Interviewer: What is the target?

Designer: A STAS domain-containing protein from Crossiella, or possibly one domain of it. The binder is a helical minibinder of 65 residues.

Interviewer: These are the sequences we start from.

Target: MNSATPQDHTPTAAGAAPMTVTVVSHPEGVVLTLVGEVDMLTTPDLRKTLKEVLSTEPPVIVLDLTEVDFFGSSGLAALAETHQQAGRTDLRVVTTSAAVLRPLHVTALDRLIGVFPTVTAALEAPV

Starting binder: MTEKEAFKKALEIYKKNGEEELVKFIKNMYEKDKELYFKLLEKVAFILDERGGYPDYEELAKKIE

Predicted starting complex, target first:
């Protein structure tokens, strides 16, 4: 059975899909860990958090997307905007899932933003 | 090229030639006109979004190097 397997997550409620953002400071930079889905309903919270962290001018921001089940076009736009506004801050992404890697690849955003398999690798990479 | 013209071309490429050729077009846009690339990013990503796009990403991925 070859048929394409749809990766469609159907929300059960009229409101936003759940997403949480956890922020942890490290000597090397700030790690933002996301859990859930990043779409048009949840991305405004991500944008707000990224802007707040950027204002502290850390050397590195690591966006850990390991627990993200869906990463849509609004999330990609938020990453691109953050990259453009980053100044000296290096924005990095952690993921191994095709659901996140493919959108980054096909938009060529992975040529602008470093993508790493683990938070440790993302924090240890040179600036 | 305007944002609307570039988006229409991107969509035409996608519908006629598929994702691989769209990716080539987008990568070339980044190299030639970064301002236009960033303006298009969300719209192009929407074409390729799994919820609004093709469900067979594994087949398409075999064509990307």
């Amino acid at each position: 059975m070859n048929s394409a397997t749809p990766q469609d997550h159907t929300p059960t409620a009229a409101g936003a899909a759940p997403m949480t953002v956890t922020v942890v400071s490290h000597p090397e930079g700030v790690v933002l860990t996301l859990v859930g889905e990043v779409d048009m309903l949840t991305t405004p919270d991500l944008r707000k958090t990224l802007k707040e962290v950027l204002s502290t001018e850390p050397p590195v921001i690591v966006l850990d997307l390991t627990e993200v089940d869906f990463f849509g076009s609004s999330g990609l736009a938020a990453l691109a905007e953050t990259h453009q506004q980053a100044g000296r801050t290096d924005l990095r992404v952690v993921t191994t899932s095709a659901a996140v890697l493919r959108p980054l690849h096909v938009t060529a955003l992975d040529r602008l933003i470093g993508v790493f398999p683990t938070v440790t690798a993302a924090l240890e990479a040179p600036v | 090229m305007t944002e609307k013209e570039a988006f229409k071309k991107a969509l035409e490429i996608y519908k006629k030639n598929g994702e691989e050729e769209l990716v080539k077009f987008i990568k070339n846009m980044y190299e030639k006109d970064k301002e236009l690339y960033f303006k298009l990013l969300e719209k192009v990503a929407f074409i390729l979004d799994e919820r609004g796009g093709y469900p067979d990403y594994e087949e398409l991925a075999k064509k990307i190097e």

Where is the site?

Designer: Mainly on two largely helical stretches of the target, F70 to Q84 and R102 to L112, faced by the binder's second and third helices. Every structure and outcome here is a model's prediction, plausible but untested. Mutations are always in the binder, and the residues they touch are the target's. Each mutant is built on, and compared with, the current lead, initially the starting binder.

Interviewer: What about E19G/K27F/F38V?

Designer: E19 forms a salt bridge with R102 and touches V106, K27 lies near the like-charged R111, and F38 rests on A80 and Q84. The mutant is less likely to bind, by the model, and cannot be placed reliably. Lost packing or a helix loosened by glycine could be responsible.

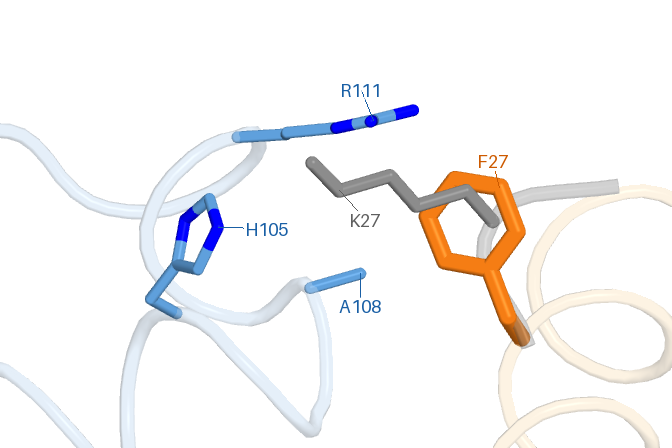
K27F beside target H105, A108 and R111, with the old side chain gray, the new one orange and target residues blue. The close-ups each come from a single predicted structure, whose polar contacts are dashed; the text follows the consensus of the predictions, so the two can differ.

Interviewer: And Y37L alone?

Designer: Y37 hydrogen bonds to the backbone of T107. The change is a predicted loss, with no dependable binding position. Leucine's side chain cannot make that bond, which may be what anchors this part of the binder.

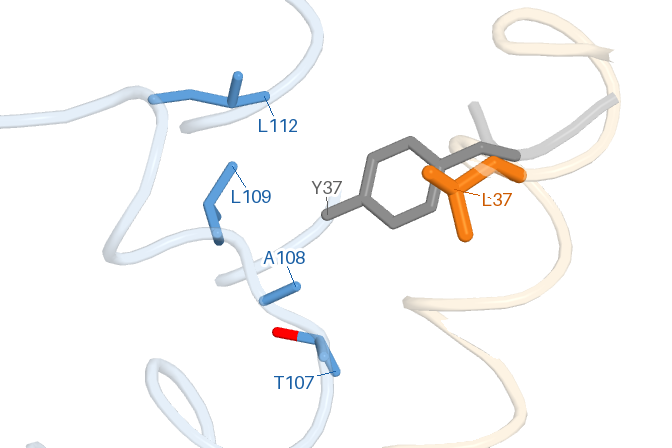
Y37L, laid onto the earlier design's pose, with target T107, A108, L109 and L112.

Interviewer: How does V23N/E42I/D49A fare?

Designer: V23 grazes H105 and V106, E42 lies against S73 and A77, and D49 touches F70 and hydrogen bonds to the S73 backbone. By the model, binding becomes less likely. The placement is too uncertain to read contacts or blame any one mutation.

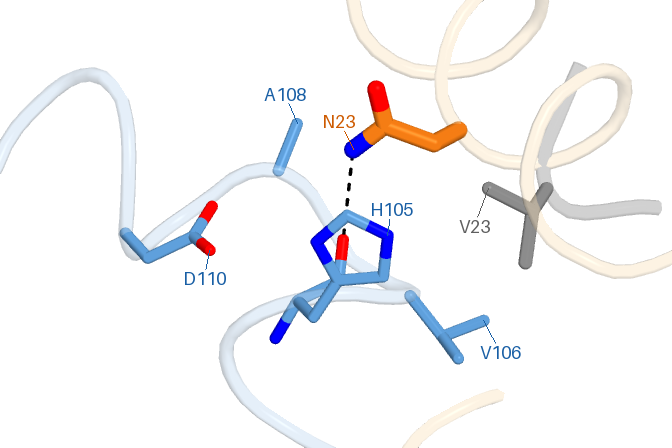
V23N with target H105, V106, A108 and D110.

Interviewer: Take Y30D/Y37F/R51Q.

Designer: Y30 covers L112, Y37 has its backbone bond, and R51 touches F70 and forms salt bridges with the target's E37 and D39. This is a predicted loss, without a trustworthy pose. It removes polar links and puts a charge beside a leucine, and either could hurt.

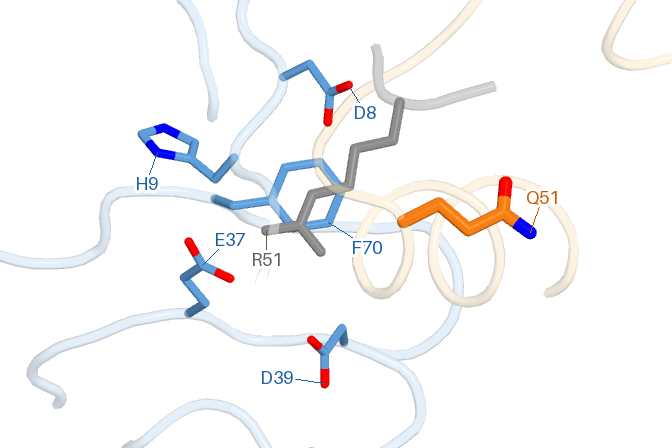
R51Q, laid onto the earlier design's pose, with target D8, H9, E37, D39 and F70.

Interviewer: What does D49F do?

Designer: It replaces the aspartate that meets F70 and the S73 backbone. The result is a predicted gain, and this becomes the current lead. The binder shifts, and F49 settles against R102, P103 and V106. K27 trades packing against R111 for V106, while Y30 adds A108 and R111. The ring probably buries nonpolar surface that a small charged residue cannot.

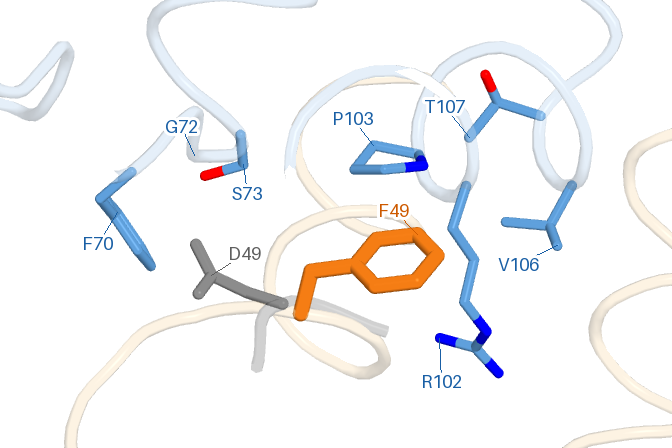
D49F with target F70, G72, S73, R102, P103, V106 and T107.

Interviewer: What happens with I26A/F46M/K63E?

Designer: In the current lead, I26 brushes V106 and T107, F46 leans on S73, and K63, in the fourth helix, has no lasting target contact. The mutant is far less likely to bind, by the model, which finds no convincing placement. Trimming I26 might weaken the binder's own packing, though nothing isolates that.

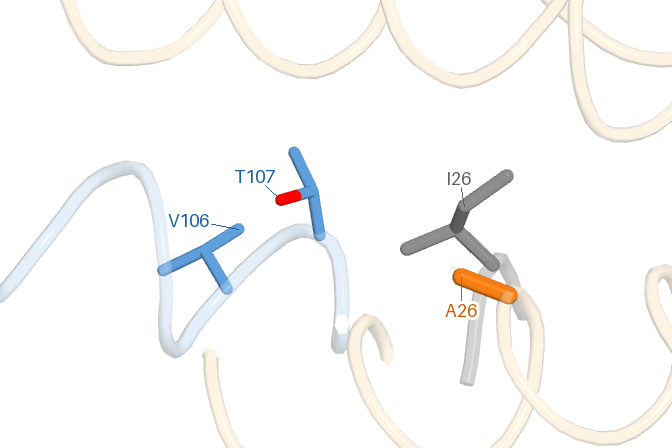
I26A with target V106 and T107.

Interviewer: And A45S?

Designer: A45 sits against S73. Adding the hydroxyl brings a predicted loss. S45 still touches S73, while L48 gains V106 and K27 loses it. The contacts explain little, though serine is more polar and favors a helix less than alanine does.

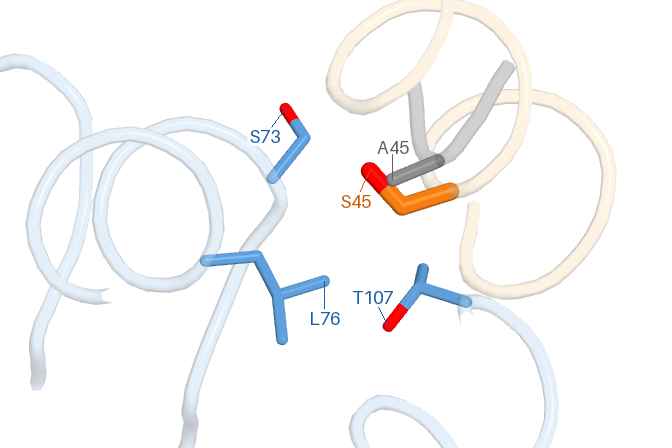
A45S with target S73, L76 and T107.

Interviewer: Consider E19D/F46M/R51Y.

Designer: E19 pairs with R102, F46 meets S73, and R51 reaches the target's E37, D39 and F70. The predicted outcome is essentially unchanged, so the current lead stays. D19 and Y51 hold no stable contacts, and M46 only skims S73. Those salt bridges seem dispensable, perhaps because water competes well for exposed charges.

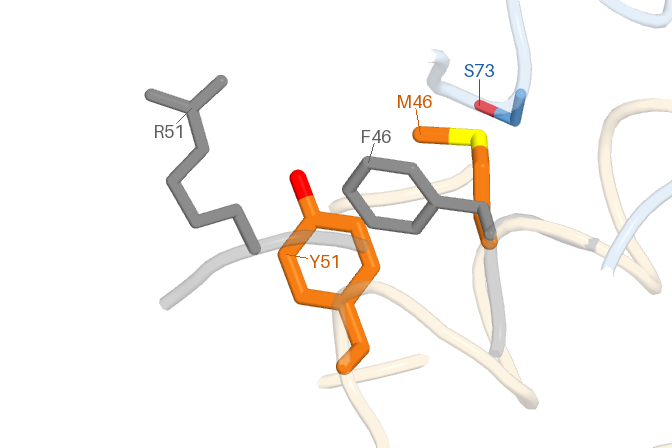
R51Y and F46M with target S73, the old binder laid onto the new pose.

Interviewer: What about reversing a charge with K27E?

Designer: K27 rests on V106, close to the positive R111. By the model, the mutant is less likely to bind. E27 hardly reaches R111, forming no salt bridge, and no longer covers V106. Y30 loses A108, although I26 gains T107 and L48 gains V106. Lysine's long carbon chain may be worth more here than its charge costs.

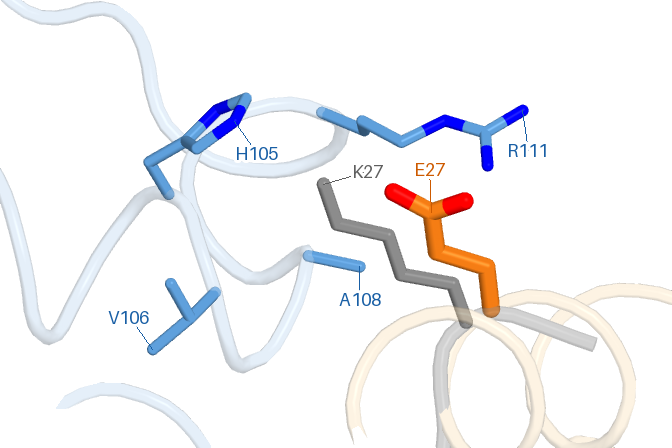
K27E with target H105, V106, A108 and R111.

Interviewer: How about A45K/F49W/E50K?

Designer: A45 touches S73, E50 hydrogen bonds to it, and F49 covers R102, P103 and V106. The predicted loss is large, and the binder's position becomes uncertain. Larger side chains at 45 and 49 may crowd the interface, and the E50 bond may go too.

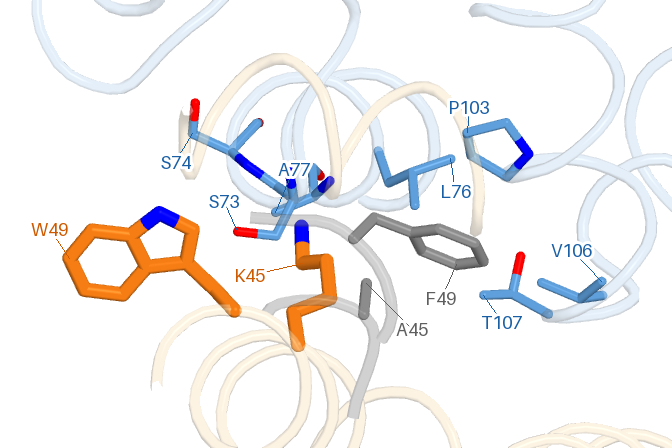
F49W and A45K, laid onto the earlier design's pose, with target S73, S74, L76, A77, P103, V106 and T107.

Interviewer: And Y30M/L41S/F49V?

Designer: Y30 lies across A108, R111 and L112, L41 against T107 and L109, and F49 on its patch around P103. Together the mutations give a predicted loss. M30 drops A108, S41 merely grazes A80, and V49 keeps only P103. Neighbors rearrange, with K27 moving from V106 to A108 and R111. Reduced hydrophobic packing is the likely cause, but the shares are unclear.

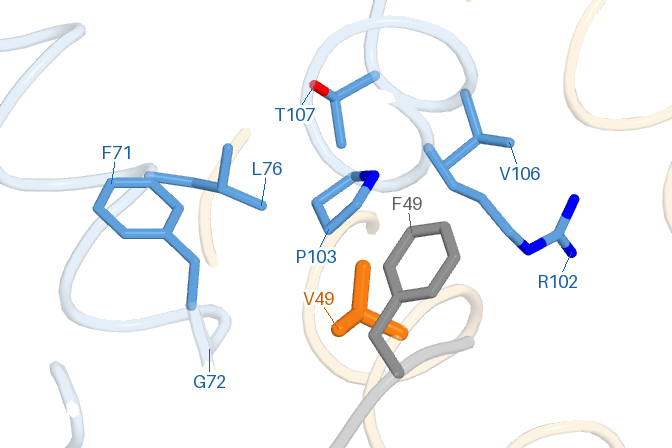
F49V with target F71, G72, L76, R102, P103, V106 and T107.

Interviewer: What comes of E31I/F38Y/R51Y?

Designer: E31 forms a salt bridge with R111, F38 contacts A80, Q84 and L112, and R51 has its acidic partners and F70. Binding is less likely, by the model. I31 scarcely meets R111, Y38 keeps the same neighbors, and Y51 disengages as E50 picks up F70. Since R51Y also appears in the neutral mutant, suspicion falls on the lost R111 bridge or the added hydroxyl at 38.

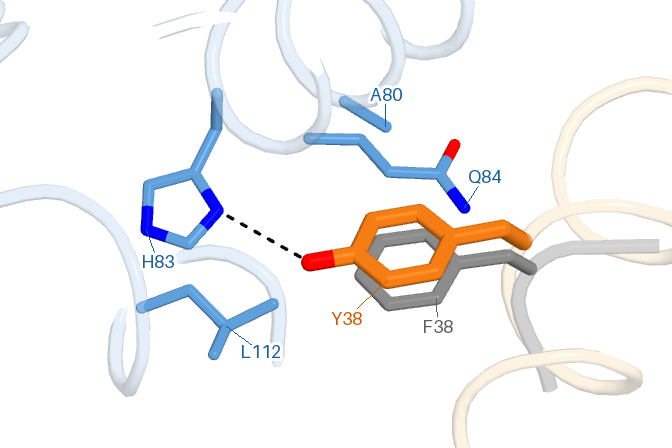
F38Y with target A80, H83, Q84 and L112.

Interviewer: What about Y37F by itself?

Designer: In the current lead, Y37 touches T107 and hydrogen bonds to the backbone of both T107 and L109. The mutation causes a large predicted loss and leaves no reliable pose. Only the hydroxyl is removed, so those bonds very likely matter. That fits the leucine result too.

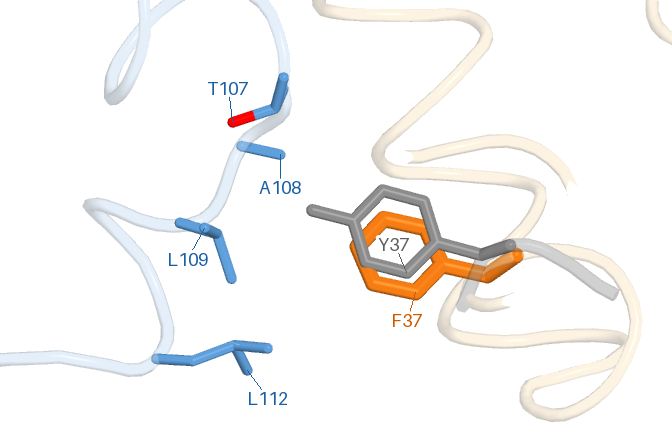
Y37F with target T107, A108, L109 and L112.

Interviewer: And E19I/Y37K/F38Y?

Designer: These replace the R102 salt bridge partner, the backbone-bonding tyrosine and the ring against A80, Q84 and L112. By the model, this mutant is much less likely to bind, and its placement is unresolved. Y37K is the natural suspect, since flexible, charged lysine is unlikely to mimic tyrosine, but the others may contribute.

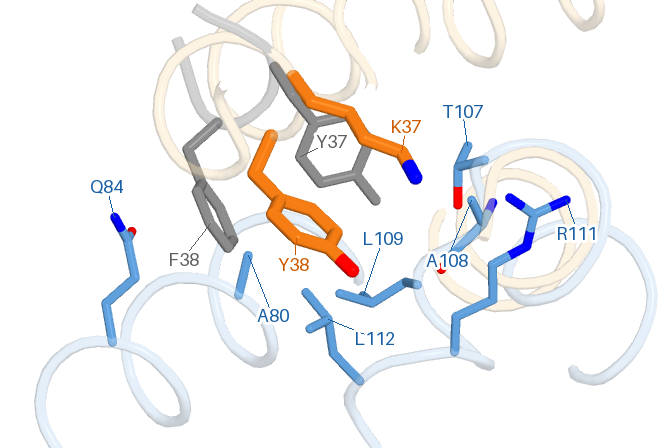
F38Y and Y37K, laid onto the earlier design's pose, with target A80, Q84, T107, A108, L109, R111 and L112.

Interviewer: How does E42T do?

Designer: E42 lies along S73 and A77. A large predicted loss follows, with no credible pose. Threonine is shorter and branches next to the backbone, which may spoil both the fit and the helix. Isoleucine, present here in an earlier losing mutant, shares that branching.

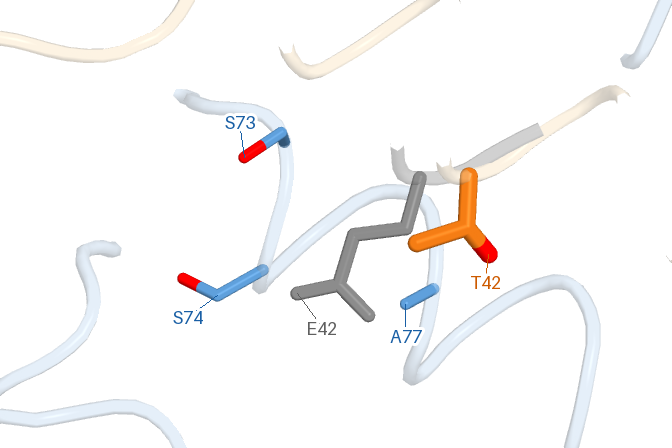
E42T with target S73, S74 and A77.

Interviewer: What of E31M/L41Y/F49L?

Designer: E31 pairs with R111, L41 fits against T107 and L109, and F49 spans R102, P103 and V106. The model makes binding far less likely and cannot settle on a position. Tyrosine may be too bulky at 41, though the lost charge and the missing ring at 49 could also matter.

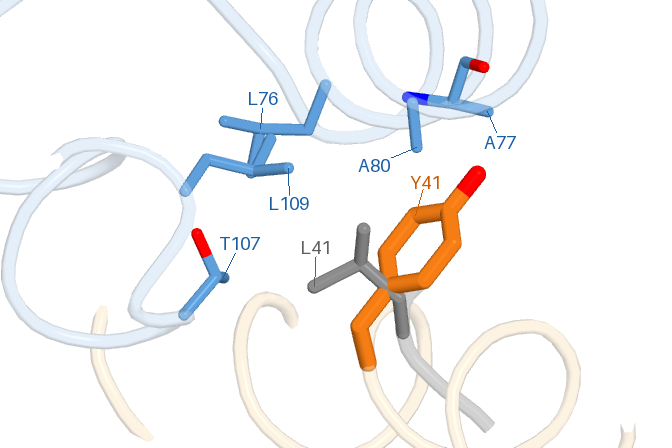
L41Y with target L76, A77, A80, T107 and L109.

Interviewer: And F46N?

Designer: F46 rests against S73. This one is a predicted loss. N46 makes only glancing contact with S73, but so does methionine in the neutral mutant, so that contact alone does not explain it. The position may prefer a hydrophobic, helix-friendly residue.

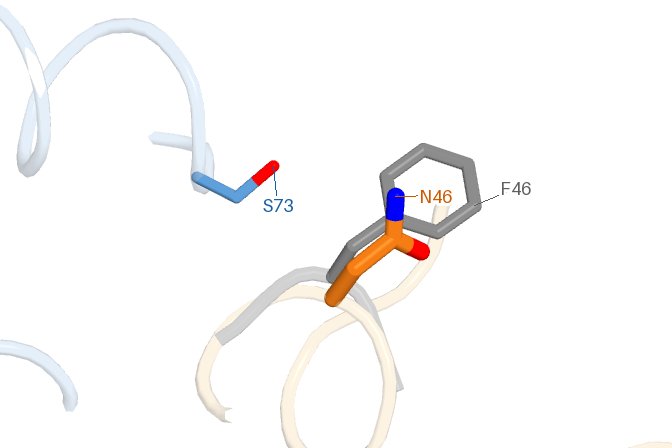
F46N with target S73.

Interviewer: What does E19D/Y30L/K63E do?

Designer: E19 pairs with R102, Y30 covers A108, R111 and L112, and K63 has no regular target partner. The mutant is far more likely to bind, by the model, and becomes the current lead. L30 keeps all three neighbors, while D19 and E63 make no sustained contact. K27 adds A108, Y37 loses its packing against T107 but keeps its hydrogen bonds, and R51 loses its bridge to the target's E37. Leucine may fit more snugly than tyrosine, but the contacts do not explain so large a gain, and no mutant isolates it.

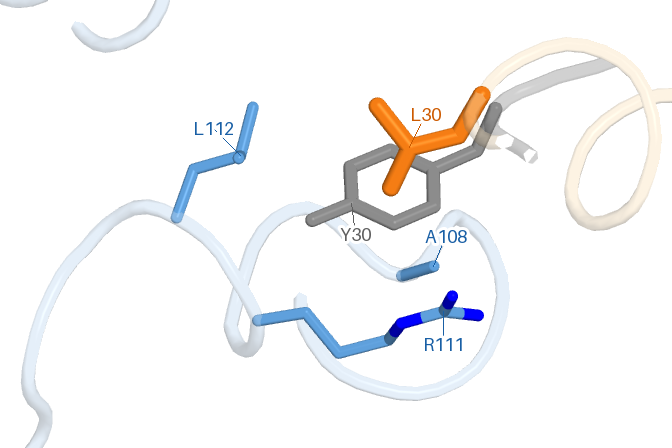
Y30L with target A108, R111 and L112.

Interviewer: Which design is best overall?

Designer: That one, carrying D49F and E19D/Y30L/K63E. By the model it is far more likely to bind than the starting binder, and its interface is predicted with confidence.

Final binder: MTEKEAFKKALEIYKKNGDEELVKFIKNMLEKDKELYFKLLEKVAFILFERGGYPDYEELAKEIE

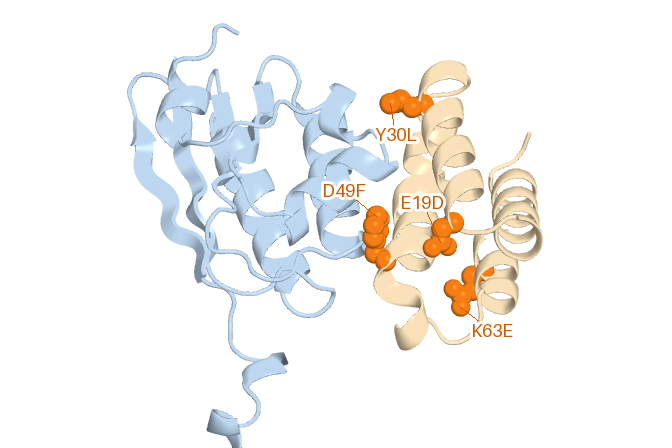
The final complex, with the target pale blue, the binder pale orange and side chains that differ from the start as orange spheres.

Interviewer: So what does this target want from a binder?

Designer: The predictions favor tyrosine at binder position 37, bonding to the target backbone at T107 and L109, and phenylalanine at 49, covering R102, P103 and V106. Facing the target's S73, they favor glutamate at 42, alanine at 45 and a hydrophobic residue at 46. Lysine at 27 suits V106 and A108.

With weaker support, since these change only in combinations, they favor leucine at 30 against A108, R111 and L112, phenylalanine at 38 against A80, Q84 and L112, and leucine at 41 against T107 and L109. The same goes for glutamates at 31, pairing with R111, and 50, bonding to S73. The salt bridges from 19 and 51 appear optional.

The predictions argue against removing the hydroxyl at 37, reversing the charge at 27, placing a short branched residue at 42, or putting small polar side chains at 45 or 46.